The starting design is a 72-residue minibinder whose two helices lie against a mostly helical surface of FliS, a flagellar biosynthesis protein from Hyphomicrobiales. All structures and binding effects here are computed rather than measured, and they may be mistaken.

Target sequence: MPKRAVKQAGAGLVGEKVMTGNERAKAAYQETQAETSLHAGNAEEATLVVLGELLKSMRQFSENADPQGEKPEVRAHHFSRALTIIYALQSGLDLDRGGALSGKLFQIYEYARQALIKDLRSGRDDTVSSAYDALSEVLNAWQTAYQEGLDK

Starting design: NKEEVLKLLKKQKKILEKIKEKNKEKLKEIKKKLGDDEEDKKFYKELKENLEKIMKMLFKRADKSIEEAEKE

Along the binder's first helix, Val5, Leu8 and Leu9 gather around target Leu120, while Gln12, Leu16 and Ile19 meet target Tyr87. On its second helix, Ile54, Met57 and Leu58 cover the area around target Ser91 and Phe106. Salt bridges join binder Lys33 to target Glu31 and Glu35, binder Asp37 and Asp40 to target Arg24, and binder Arg61 to target Glu110. Each mutant is compared with the parent sequence, meaning the best design up to that point.

What does I15L do in the binder's first helix?

Result: It is a predicted loss. Ile15 rests against target Thr84, which leucine only grazes. Binder Gln12 gains contacts with target Ser80 and Thr84, but binder Ile54 leaves target Ser91. Isoleucine branches closer to the backbone, which may suit this spot better.

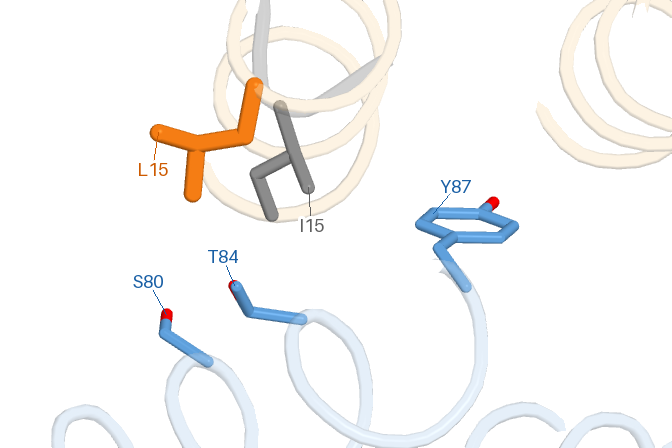
I15L beside target Ser80, Thr84 and Tyr87, with the old side chain gray, the new one orange and the target's residues blue. Each close-up shows one of several predicted models, with close polar atoms joined by dashes; a bond that most other predictions lack is treated as absent in the text.

How does K33W fare near the end of that helix?

Result: The mutant is far inferior by the score. Lys33 forms salt bridges with target Glu31 and Glu35 and a hydrogen bond with target Thr32. With tryptophan, no reliable binding arrangement emerges, plausibly because a bulky, neutral ring cannot pair with these acidic residues.

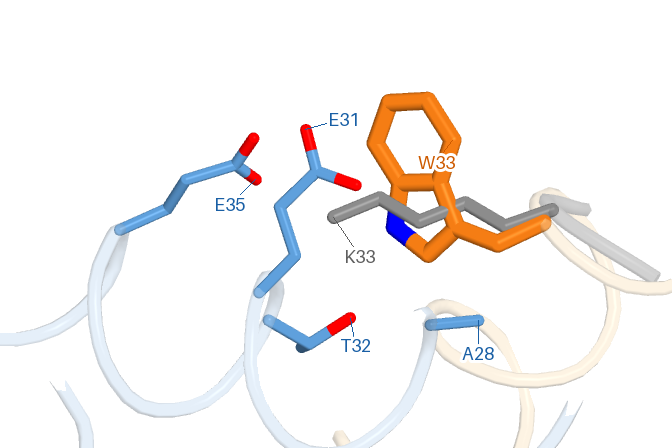
K33W laid onto the earlier design's pose, with target Ala28, Glu31, Thr32 and Glu35.

What happens with Q12F, also in the first helix?

Result: Predicted binding is much weaker. Gln12 lies against target Leu83 and hydrogen-bonds to target Tyr87. Phenylalanine has no group to make that bond and may crowd the site, though the mutant's placement is too uncertain to tell.

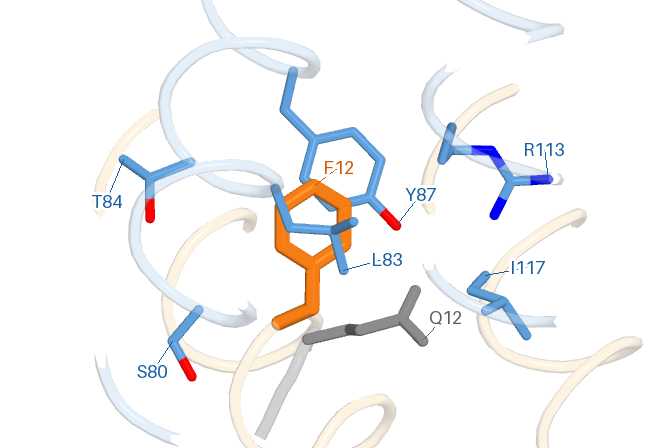
Q12F superimposed on the earlier pose, near target Leu83, Thr84 and Tyr87.

What about I54L, in the second helix?

Result: The prediction is essentially unchanged, so the parent sequence stays. Leucine keeps isoleucine's contact with target Ser91 and also reaches target Asp94 and Phe106. Binder Leu58 meanwhile loses target Gln90, which may offset the added packing.

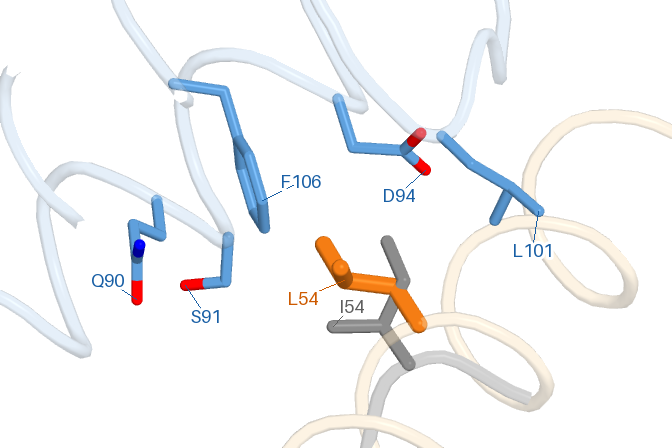
I54L among target Gln90, Ser91, Asp94 and Phe106.

What is the effect of V5T, near the binder's N-terminus?

Result: It is a predicted gain, and the mutant becomes the parent sequence. Threonine has nearly the shape of valine, with a hydroxyl replacing a methyl. Both touch target Leu120 and Arg121, so the contacts do not explain the improvement.

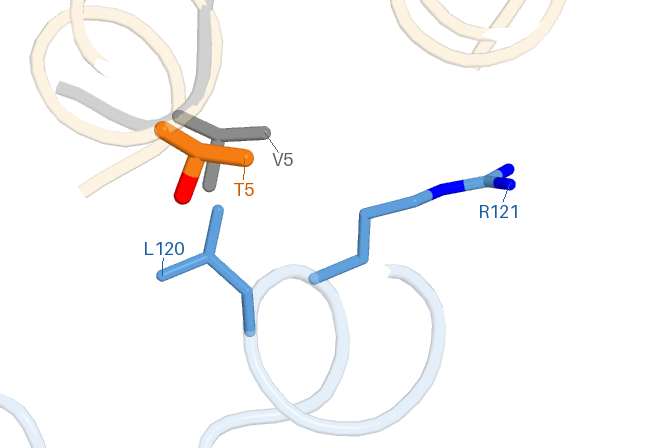
V5T next to target Leu120 and Arg121.

How does D40E compare, early in the second helix?

Result: This change is predicted to destabilize the complex greatly. In the current parent's model, Asp40 only brushes target Gly21 and Ala25. The longer glutamate packs against target Gly21 and Arg24 and forms a salt bridge with the latter, and further contacts appear elsewhere. None of this accounts for the loss, a reminder that more contacts need not mean a better design.

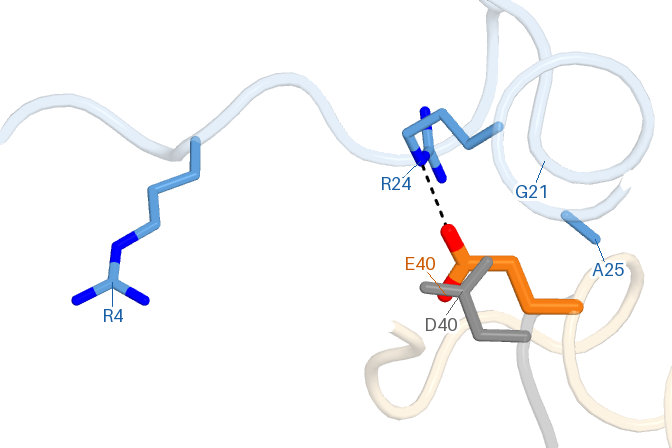
D40E with target Gly21, Arg24 and Ala25.

What comes of L8Y+L47F, one change in each helix?

Result: The pair is a large predicted loss. Leu8 nestles among target Ala76, Phe79 and Leu120, and Leu47 leans on target Tyr29. With aromatic rings at both positions, the binder has no dependable placement. Crowding is a possible cause, but neither change can be singled out.

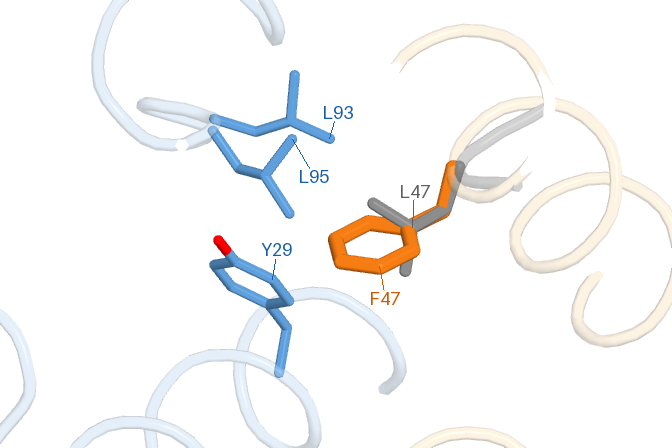
The L47F change laid onto the earlier pose, with target Tyr29, Leu93 and Leu95.

How does the second helix respond to L58K?

Result: Predicted binding becomes far weaker. Leu58 sits against target Tyr87, Gln90 and Ser91, and the lysine mutant cannot be docked with confidence. These neighbors are all uncharged, so lysine probably brings a charge into the interface with nothing to balance it.

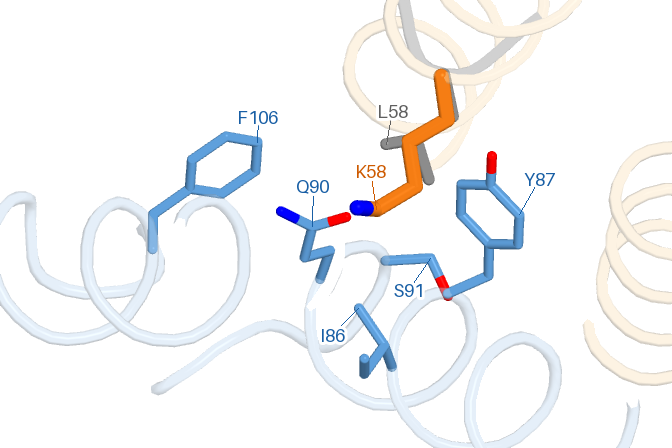
L58K superimposed on the earlier pose, near target Tyr87, Gln90, Ser91 and Phe106.

What does L34F+E72M do, in the connecting loop and at the C-terminus?

Result: By the score, it is much inferior. Leu34 touches the small target Ala25, and Glu72 forms a salt bridge with target Arg121. The mutant's binding geometry is uncertain. Phenylalanine adds bulk and methionine removes the charge, and either could be responsible.

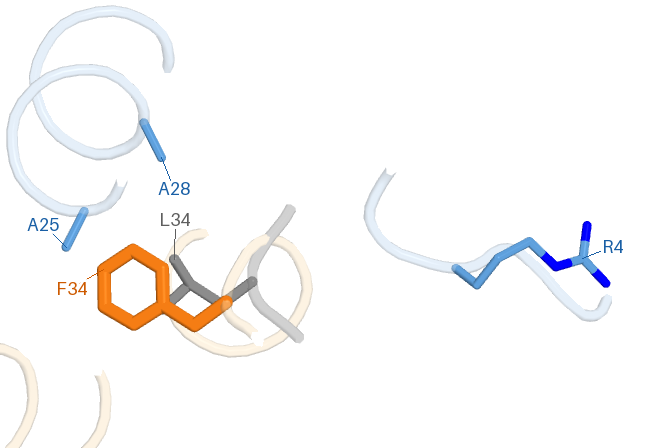
The L34F change beside target Ala25 and Ala28.

What follows from R61Q, in the second helix?

Result: A large loss is predicted. Arg61 lies along target Glu110 and pairs with its negative charge. Glutamine is shorter and neutral, and no convincing complex is modelled with it, which suggests that the salt bridge helps hold this helix in place.

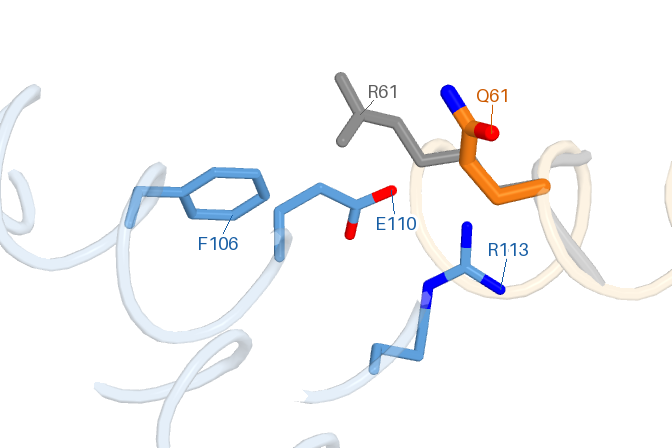
R61Q laid onto the earlier pose, with target Phe106, Glu110 and Arg113.

How does E39D+S65M fare, at opposite ends of that helix?

Result: Together they are predicted to destabilize the complex severely. Glu39 contacts target Gly21, and Ser65 contacts target Ile117. Aspartate shortens the first side chain and methionine enlarges the second, but with no trustworthy structure for the mutant, their effects cannot be separated.

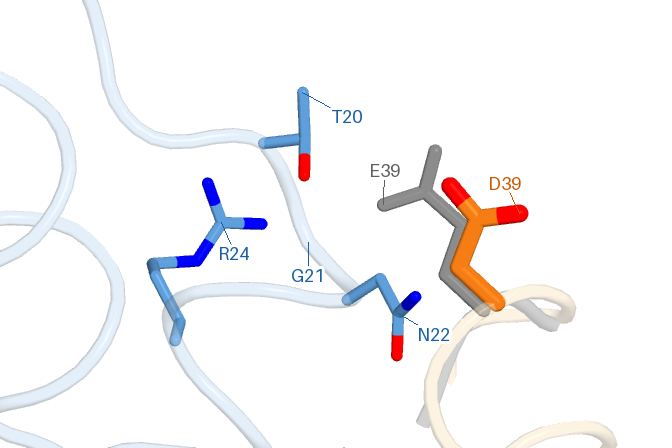
The E39D change superimposed on the earlier pose, near target Thr20, Gly21, Asn22 and Arg24.

What about E68Y, close to the C-terminus?

Result: This mutant is far inferior by the score. Glu68 makes only glancing contact with target Arg121, yet tyrosine leaves the binder without a well-defined position. So slight a contact explains little, although losing a negative charge near the arginine may matter.

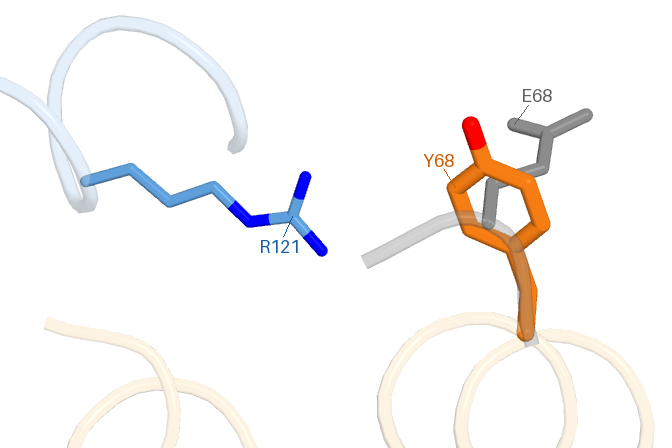
E68Y beside target Arg121.

What happens with L51Q+I54M, a turn apart in the second helix?

Result: Predicted binding is much stronger, and both changes enter the parent sequence. Leu51 hardly reaches target Ser91, whereas glutamine hydrogen-bonds to its backbone. Ile54 touches only Ser91, while the longer, flexible methionine also meets target Gln90, Leu93, Leu95 and Phe106. In the first helix, binder Leu9 shifts from target Leu120 to Phe79, and binder Gln12 from target Tyr87 to Ser80. The backbone bond and the fuller hydrophobic packing could both help, but neither change is tested alone.

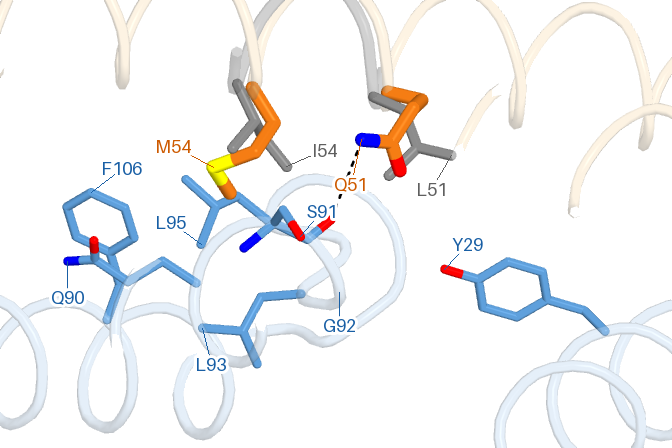
L51Q+I54M among target Gln90, Ser91, Leu93, Leu95 and Phe106.

How does L58K behave in this new parent sequence?

Result: It is a large predicted loss here too. Leu58 now packs against target Gln90, Ser91 and Phe106, and lysine again yields no reliable complex. The same outcome in both backgrounds supports the inference that this position needs a nonpolar side chain.

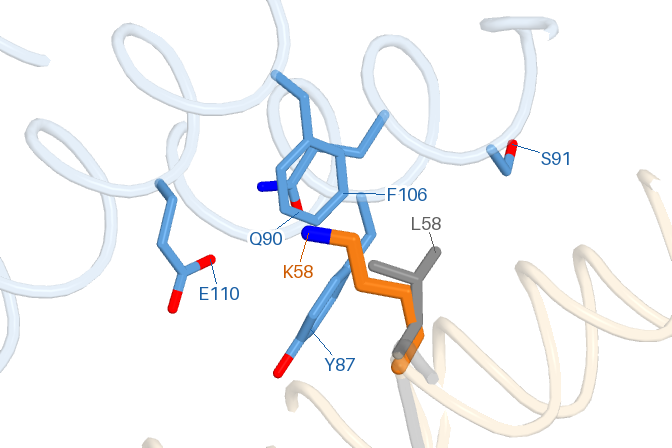
L58K laid onto the earlier pose, with target Gln90, Ser91, Phe106 and Glu110.

What does K33G do in the first helix?

Result: The mutant is inferior by the score. Lysine's packing with target Ala28, hydrogen bond to target Thr32 and salt bridge with target Glu35 all vanish, and glycine makes no lasting contact. Binder Leu9 also loses target Phe79. Since tryptophan and glycine both lose ground here, the long, positive side chain probably matters.

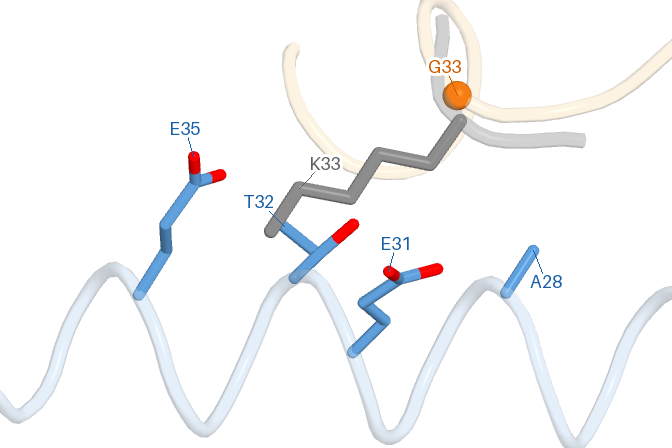
K33G near target Ala28, Glu31, Thr32 and Glu35.

And what is the effect of N23R, in the same helix?

Result: It is predicted to stabilize the complex and is carried forward. Asn23 hydrogen-bonds to target Ser91, whereas arginine packs against it. Binder Met54 loses its own contact with that serine, and binder Asn1 gains packing with target Pro67 and a hydrogen bond to the backbone of target Leu120. Arginine shows no salt bridge, so the gain may reflect a small shift in how the whole binder sits.

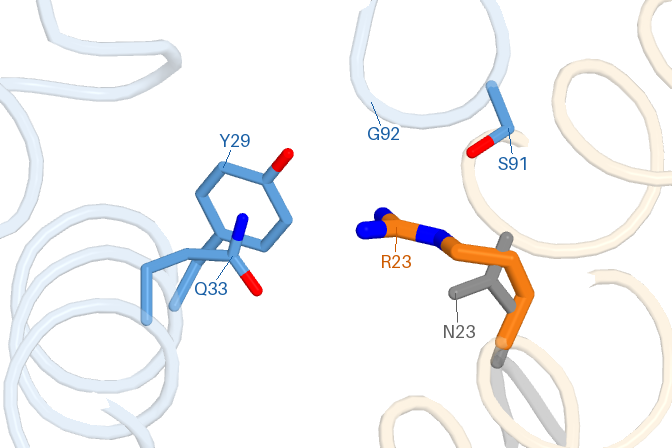
N23R with target Tyr29, Gln33, Ser91 and Gly92.

The best design overall is V5T+N23R+L51Q+I54M, whose predicted binding is far stronger than that of the starting design and whose interface is modelled with confidence.

Final design: NKEETLKLLKKQKKILEKIKEKRKEKLKEIKKKLGDDEEDKKFYKELKENQEKMMKMLFKRADKSIEEAEKE

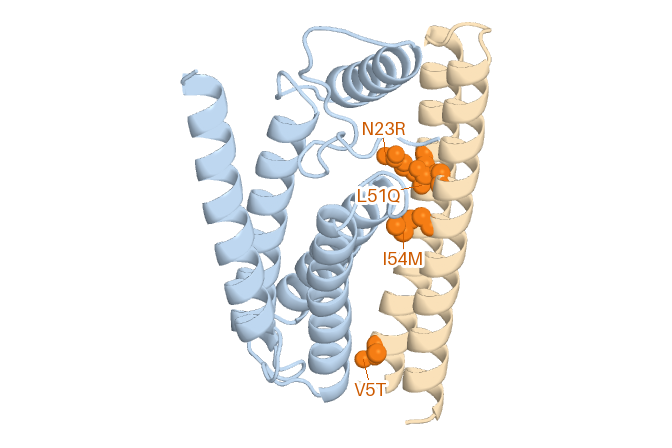
The whole final complex, with the target pale blue, the binder pale orange and the side chains that differ from the start as orange spheres.

What does this target want from a binder?

The predictions favor a nonpolar core with polar contacts around it. On the second helix, that means Leu58 and Met54 against the target's patch around Phe106, with Met54 accompanied by Gln51, which bonds to the backbone of target Ser91. On the first, they favor Thr5 by target Leu120, Gln12 and Ile15 by target Thr84, and Arg23 by target Ser91, while Leu8 stays against target Phe79. Positive side chains are preferred at binder positions 33 and 61, facing target Glu35 and Glu110, and the acidic Asp40 and Glu68 are best retained near target Arg24 and Arg121.

The predictions argue against lysine at binder position 58, removing the charge at 33 or 61, and lengthening Asp40 to glutamate. Every mutant that introduces an aromatic ring also brings a large predicted loss, though in the paired changes the ring may not be the cause.